# Designing a minibinder for the flagellar secretion chaperone FliS

Target, FliS: MRGSLQAYKKVSVDSQLSAASPHKIVQMLMAGAIERLIQGKAAMQQGNIPVKGERLGKALDIIISLRSCLSMEDGGDIAKNLDQLYDFMVNQITQANHKNDPQMLDDVIEIIREIKSAWDQIPPEYHNLTAAEVGI

Starting binder: MKKKKSKNEKKAEKAREKLREYIRILKGPKTEEEKKLKEKIVEYLSKTNYKIALILQKYKEKKLKDFLEDKEDEE

Predicted starting complex, target first:
Amino acid sequence: MRGSLQAYKKVSVDSQLSAASPHKIVQMLMAGAIERLIQGKAAMQQGNIPVKGERLGKALDIIISLRSCLSMEDGGDIAKNLDQLYDFMVNQITQANHKNDPQMLDDVIEIIREIKSAWDQIPPEYHNLTAAEVGI
Amino acid sequence: MKKKKSKNEKKAEKAREKLREYIRILKGPKTEEEKKLKEKIVEYLSKTNYKIALILQKYKEKKLKDFLEDKEDEE
């Protein structure tokens, strides 16, 4: 054990974000959305309205951000299908929160898990594309 | 259980079935057509992946910290 060095390995979120590839950042966002949806559902079932609202609001912000980044010109059916799924998730989270209906979150959680599963299949050589390589 | 599904739910079901097909193709394409589709899926996700990360850089100092540091107490 390198014991004294362990005490200085506090890594801020800033350090984690600056070290993360674009691919990893998207994985972290999707995992964060999943976590918030699960926490929001649990809070809803427990009648904890303030926690429910906070968690679902954060998940919604993440999902809206992911949707806004889709390129609809380049992706054909792939982009269209992803956009339809993000649209559905946004609507379902909003309605589940308004109606206090935890069952409406089940499909959302499964869909974002499936989307993340597709992202997880991207080969490592594609994880660090530069702005020039993606046409930005 | 003959529930009438909304237009939005029907679109989502079709899109979800397609996503599951993309996932299967990503894991193991079986035909030359599927191998070509896998390359298109990877290319699209990889390019939009970076686009998402760049756009969210304006957020990540704030939004990702909020999500990743929920347990930290801020005065």

All structures and binding outcomes here are computational predictions, and none has been measured.

## Mutant 1: N49S

Problem: What does N49S, in the binder's second helix, do to the starting design?

Solution: It comes out ahead in the prediction and becomes the current lead. Asparagine lies against target H23, V26 and W119 and hydrogen-bonds to W119. Serine keeps that bond and rests against target P22 instead, suggesting that a smaller polar group fits this spot more comfortably.

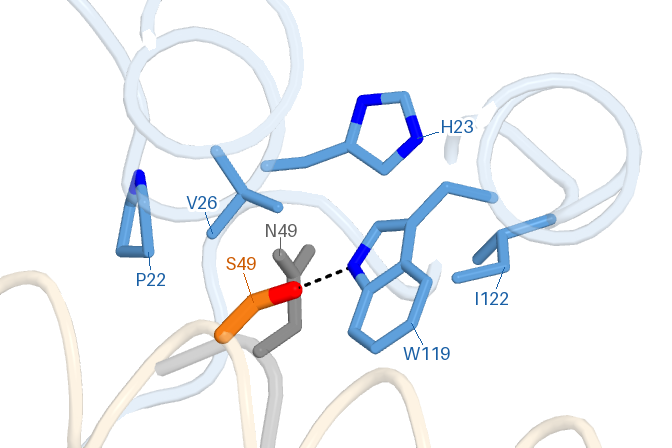
N49S beside target P22, H23, V26 and W119, with the old side chain gray, the new one orange and target residues blue. Throughout, dashed lines are the polar contacts of just the one model drawn; the description keeps to bonds found in a majority of the models.

## Mutant 2: L45F and Q57M

Problem: How do L45F and Q57M, both in helix 2, compare with the current lead?

Solution: The prediction puts them level, so neither is kept. Phenylalanine meets the same target residues as leucine: A118, W119 and I122. Methionine reaches target I25, where glutamine has no steady partner. The added hydrophobic bulk brings no evident benefit.

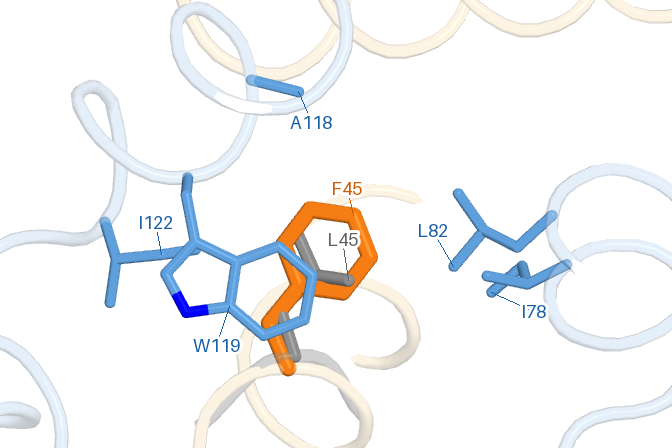
L45F among target I78, L82, A118, W119 and I122.

## Mutant 3: A15M and S46A

Problem: What follows from pairing A15M in helix 1 with S46A in helix 2?

Solution: The predicted result is a tie, and the lead stands. Methionine retains alanine's contacts with target Q84 and L85 and makes a backbone hydrogen bond to N81, while binder Y22 loses its own bond to N81. Binder A46 settles against target Y126 and L129, which serine only grazes. Gains and losses may cancel.

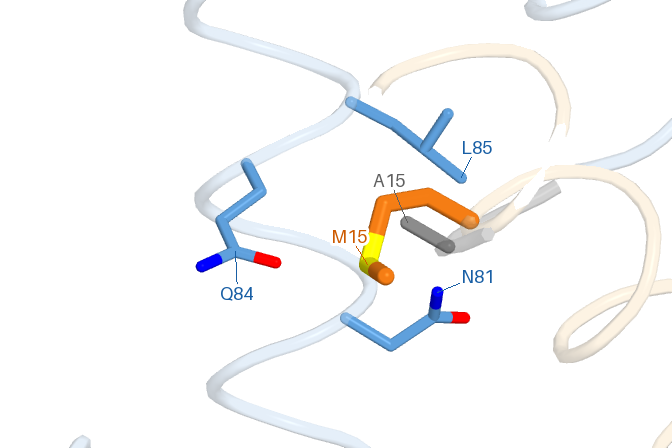
A15M next to target N81, Q84 and L85.

## Mutant 4: E72L

Problem: Does E72L, which removes a charge from the binder's C-terminal tail, matter?

Solution: The prediction hardly moves, and glutamate stays. Neither side chain holds a steady contact with FliS, so leucine apparently has nothing to bury itself against. Elsewhere, binder L64 loses touch with target L17.

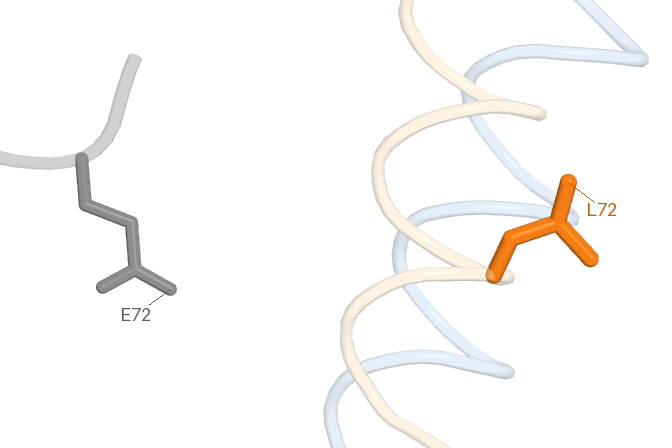
E72L with the old binder overlaid on the new pose and no target residue near enough to draw.

## Mutant 5: E43F and I55K

Problem: In helix 2, E43F replaces a charge with a ring, and I55K introduces a charge. How does the pair fare?

Solution: This mutant comes out ahead in the prediction, and both mutations join S49 in the current lead. Phenylalanine finds target V134, where glutamate has no lasting contact. Lysine preserves isoleucine's contact with target C69 and adds a hydrogen bond to S68, as its long hydrocarbon stem and polar tip allow. Either mutation, or both, could be responsible.

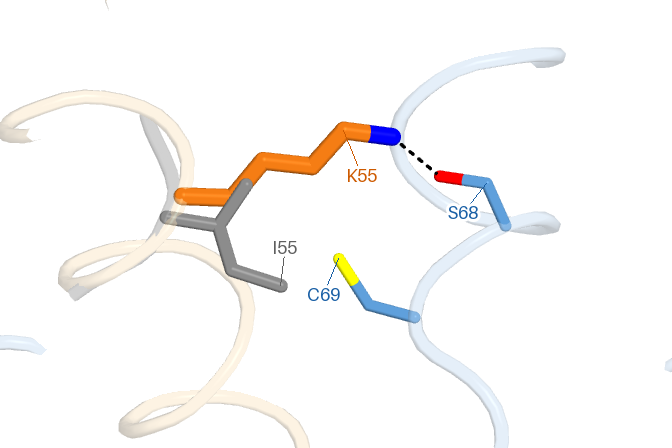
I55K alongside target S68 and C69.

## Mutant 6: S46F

Problem: What happens when S46F places another aromatic ring on helix 2?

Solution: It falls behind in the prediction and is dropped. Serine only brushes target I122, Y126 and L129, whereas phenylalanine presses against H23, Y126, H127, L129 and V134. The extra contacts do not explain the loss. Crowding is plausible, since the small alanine is tolerated here in mutant 3.

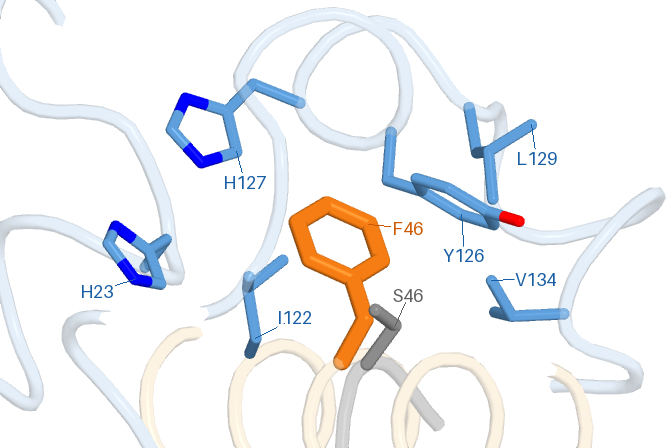
S46F amid target H23, I122, Y126, H127, L129 and V134.

## Mutant 7: E61N

Problem: E61N exchanges an acid for a shorter, neutral amide in helix 3. What is the effect?

Solution: The two designs are about even in the prediction, so E61 remains. Both side chains merely skim target L17, probably too lightly for their chemistry to count.

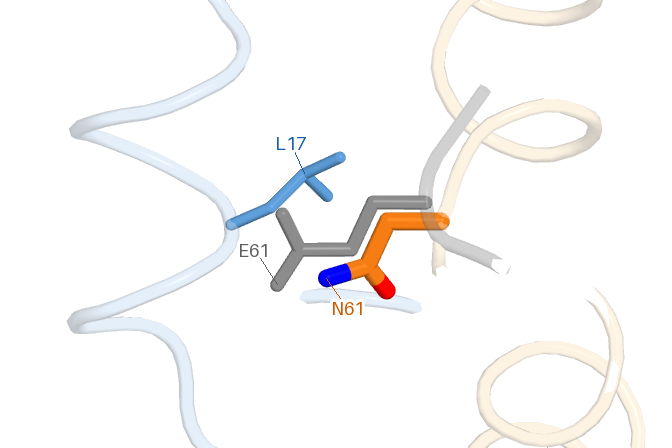
E61N near target L17.

## Mutant 8: F67L

Problem: How does the design respond to F67L in helix 3?

Solution: Its predicted standing is essentially unchanged, and the lead keeps F67. Leucine covers the same target residues, L29, D61 and I62, although a backbone hydrogen bond to R36 disappears. This patch seems to accept a hydrophobic side chain with or without a ring.

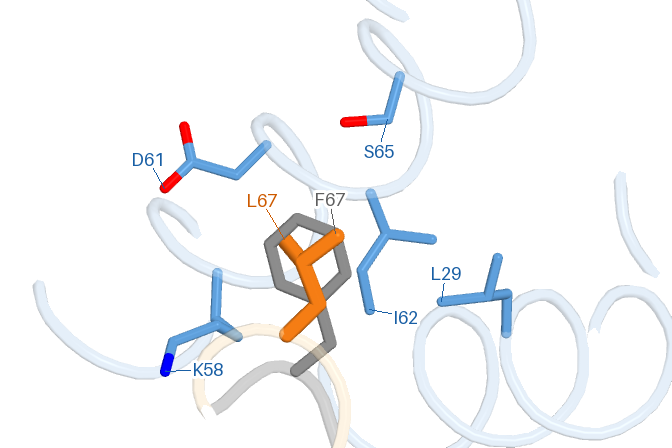
F67L with target L29, K58, D61, I62 and S65.

## Mutant 9: T48V

Problem: T48V swaps a hydroxyl for a methyl group in helix 2. Where does this mutant land?

Solution: It draws level in the prediction and is not adopted. Valine keeps threonine's contact with target W119 and adds L70, but binder Y44 loses L70, and binder Y22 loses its hydrogen bond to target N81. Contacts appear to be redistributed with little net gain.

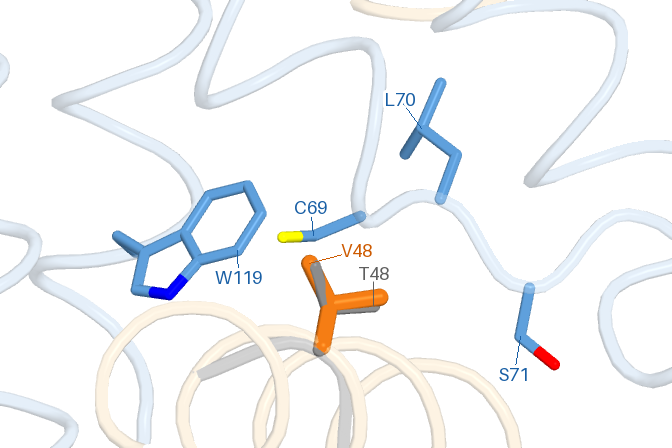
T48V beside target C69, L70, S71 and W119.

## Mutant 10: A12I and I52L

Problem: What comes of combining A12I in helix 1 with I52L in helix 2?

Solution: Neither design pulls ahead in the prediction, so the lead holds. Binder position 12 leans on target F88 with either side chain. At binder position 52, leucine keeps target V26 and C69 but trades L66 for L29 and S65, perhaps exchanging one adequate hydrophobic fit for another.

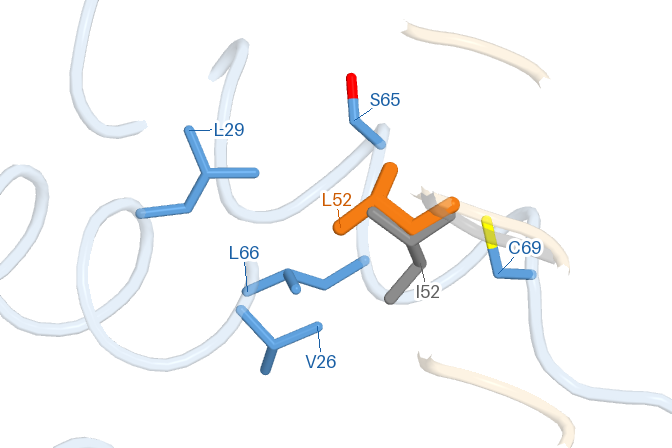
I52L among target V26, L29, S65, L66 and C69.

## Mutant 11: F43E and S49N

Problem: F43E and S49N restore starting residues in helix 2 while K55 stays. How does this compare with the current lead?

Solution: In the prediction it comes out behind, so the lead retains F43 and S49. Glutamate gives up the contact with target V134. Asparagine leaves target P22 and returns to H23 and V26, still bonded to W119. This agrees with the preference for serine in mutant 1, but the paired change leaves the contribution of binder F43 unresolved.

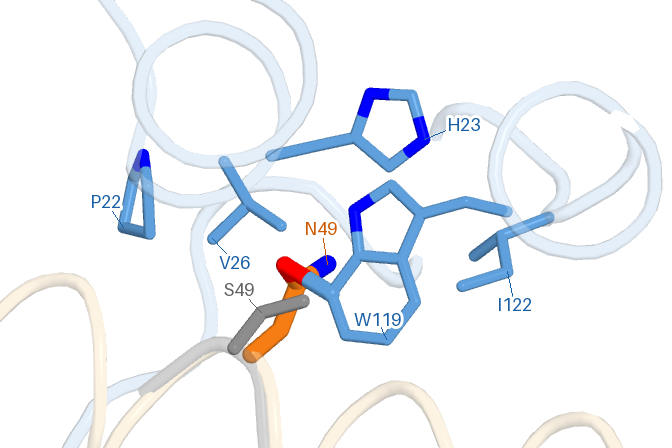
S49N with target P22, H23, V26, W119 and I122.

## Mutant 12: V42A and Q57L

Problem: What do V42A and Q57L do together in helix 2?

Solution: They make no clear predicted difference and are set aside. Alanine keeps valine's contact with target Y126 but no longer reaches P123. Binder F43 and S46 now also meet Y126, possibly compensating. Binder position 57 has no steady partner as either glutamine or leucine.

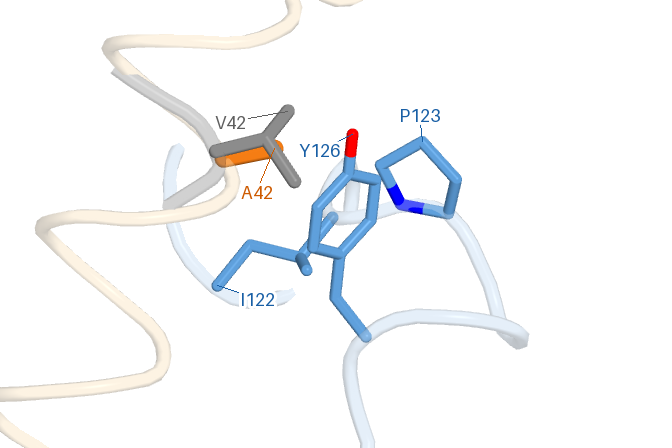
V42A near target I122, P123 and Y126.

## Mutant 13: V42A and T48V

Problem: How does V42A fare when its companion in helix 2 is T48V?

Solution: The prediction is a draw, leaving the lead intact. Alanine again loses target P123, and valine at binder position 48 again picks up target L70 as binder Y44 lets go of it. Binder K51 also stops resting against target C69. The interface seems to absorb these small shifts.

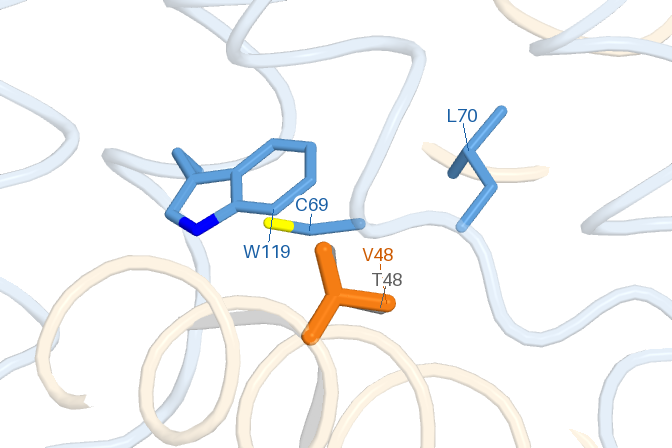
T48V next to target C69, L70 and W119.

## Mutant 14: V42A

Problem: What does V42A do on its own?

Solution: It runs even with the current lead in the prediction, and V42 stays. Alanine holds target Y126 and releases P123, while binder S46 gains Y126 and binder F43 loses target V134. Taken with mutants 12 and 13, this suggests that valine's extra methyl groups are dispensable.

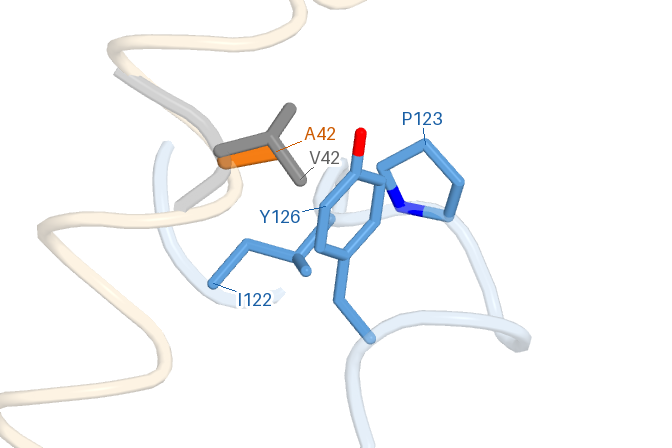
V42A beside target I122, P123 and Y126.

## Mutant 15: E72L

Problem: How does the tail mutation E72L behave now that the lead carries F43 and K55?

Solution: It finishes level in the prediction and is not kept. In this lead, glutamate touches target Q6, whereas leucine lies against V13, Q16 and M28. Nearby, binder D70 gains a salt bridge to target K58, but binder E69 approaches the like-charged target D14. The differing contacts in mutants 4 and 15 suggest a loosely positioned tail.

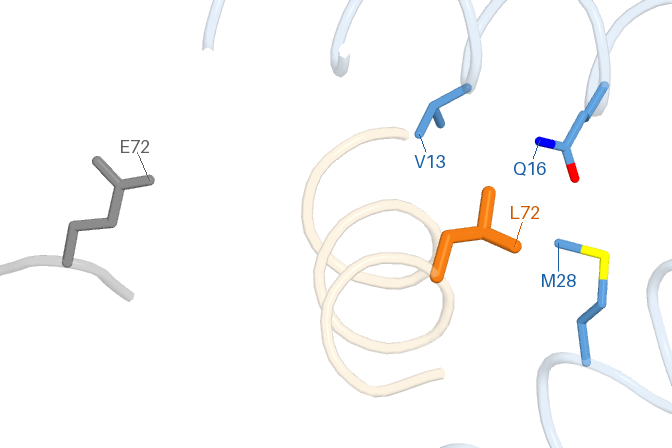
E72L with target V13, Q16 and M28, the old binder overlaid on the new pose.

## Mutant 16: A15S

Problem: A15S adds a hydroxyl to helix 1. What results?

Solution: The predicted outcome is much the same, so alanine remains. Serine preserves the contacts with target N81 and L85, adds Q84 and hydrogen-bonds to N81. That bond may only repay the cost of taking polar groups out of water. In the tail, binder D70 also nears the like-charged target E54.

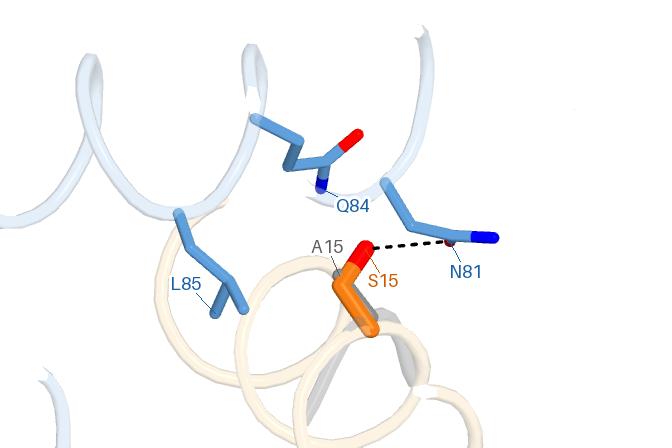
A15S alongside target N81, Q84 and L85.

## Mutant 17: K71V

Problem: What is the effect of K71V, which shortens and neutralizes a tail residue?

Solution: Mutant and lead tie in the prediction, and K71 is retained. Lysine only glances off target E54 and K58, and valine makes no stable contact, so there is probably little to lose here.

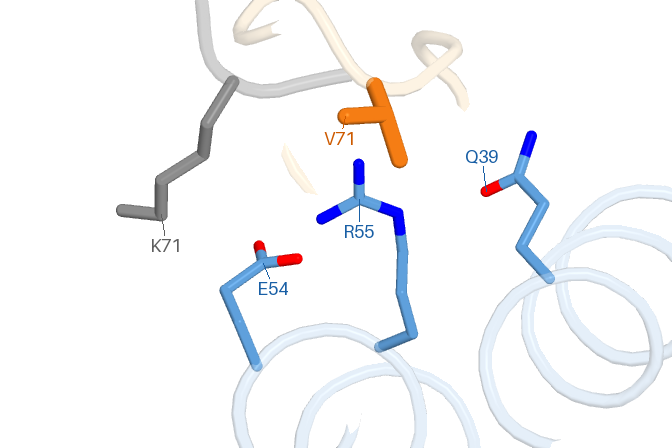
K71V near target Q39, E54 and R55, with the old binder superimposed on the new pose.

## Mutant 18: E39K and I52L

Problem: How does the charge reversal E39K perform together with I52L, both in helix 2?

Solution: The pair comes out on a par with the lead in the prediction and is not carried forward. Binder position 39 has no steady target contact with either charge. Leucine again keeps target V26 and C69 while exchanging L66 for L29, suggesting that either isomer suits this patch.

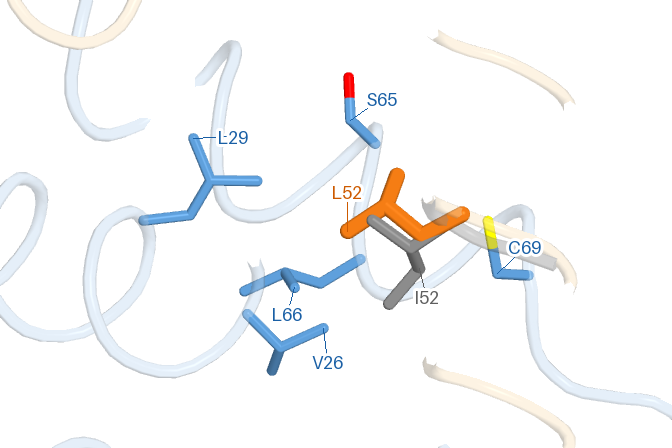
I52L with target V26, L29, S65, L66 and C69.

## What FliS wants from a binder

The best design overall is mutant 5, which carries E43F, N49S and I55K. It comes out ahead of the starting binder in the prediction, with a confidently modelled interface.

Final binder: MKKKKSKNEKKAEKAREKLREYIRILKGPKTEEEKKLKEKIVFYLSKTSYKIALKLQKYKEKKLKDFLEDKEDEE

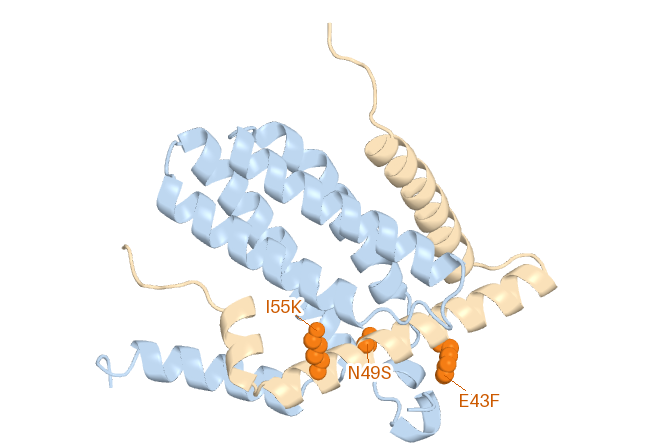
The whole final complex, with the target pale blue, the binder pale orange and side chains that differ from the start as orange spheres.

The predictions favor a largely hydrophobic helix 2 with well-placed polar groups. The clearest preference is for the small serine over asparagine at binder position 49, beside target P22 and hydrogen-bonded to W119. Binder F43 against target V134 and binder K55 at target S68 and C69 are favored as a pair. Binder positions 45, 52 and 67 cover hydrophobic patches around target W119, V26 and I62, respectively, and each tolerates the similar nonpolar residue tried there.

Other modelled contacts come from positions that are never mutated, so their importance is inferred from structure alone. Binder L19, Y22, Y44 and Y50 lay nonpolar or aromatic surface against target residues including L85, I78 and V134. Positive binder R16 and R20 pair with target E114, binder K65 with target D14, and negative binder D70 with target R36.

The predictions argue against a bulky ring at binder position 46, where serine or alanine is accommodated. They show no reward for the hydrophobic replacements tried at binder positions 57, 71 and 72. On this target they appear to favor side chains sized to their sites, and added contact alone is a poor guide to improvement.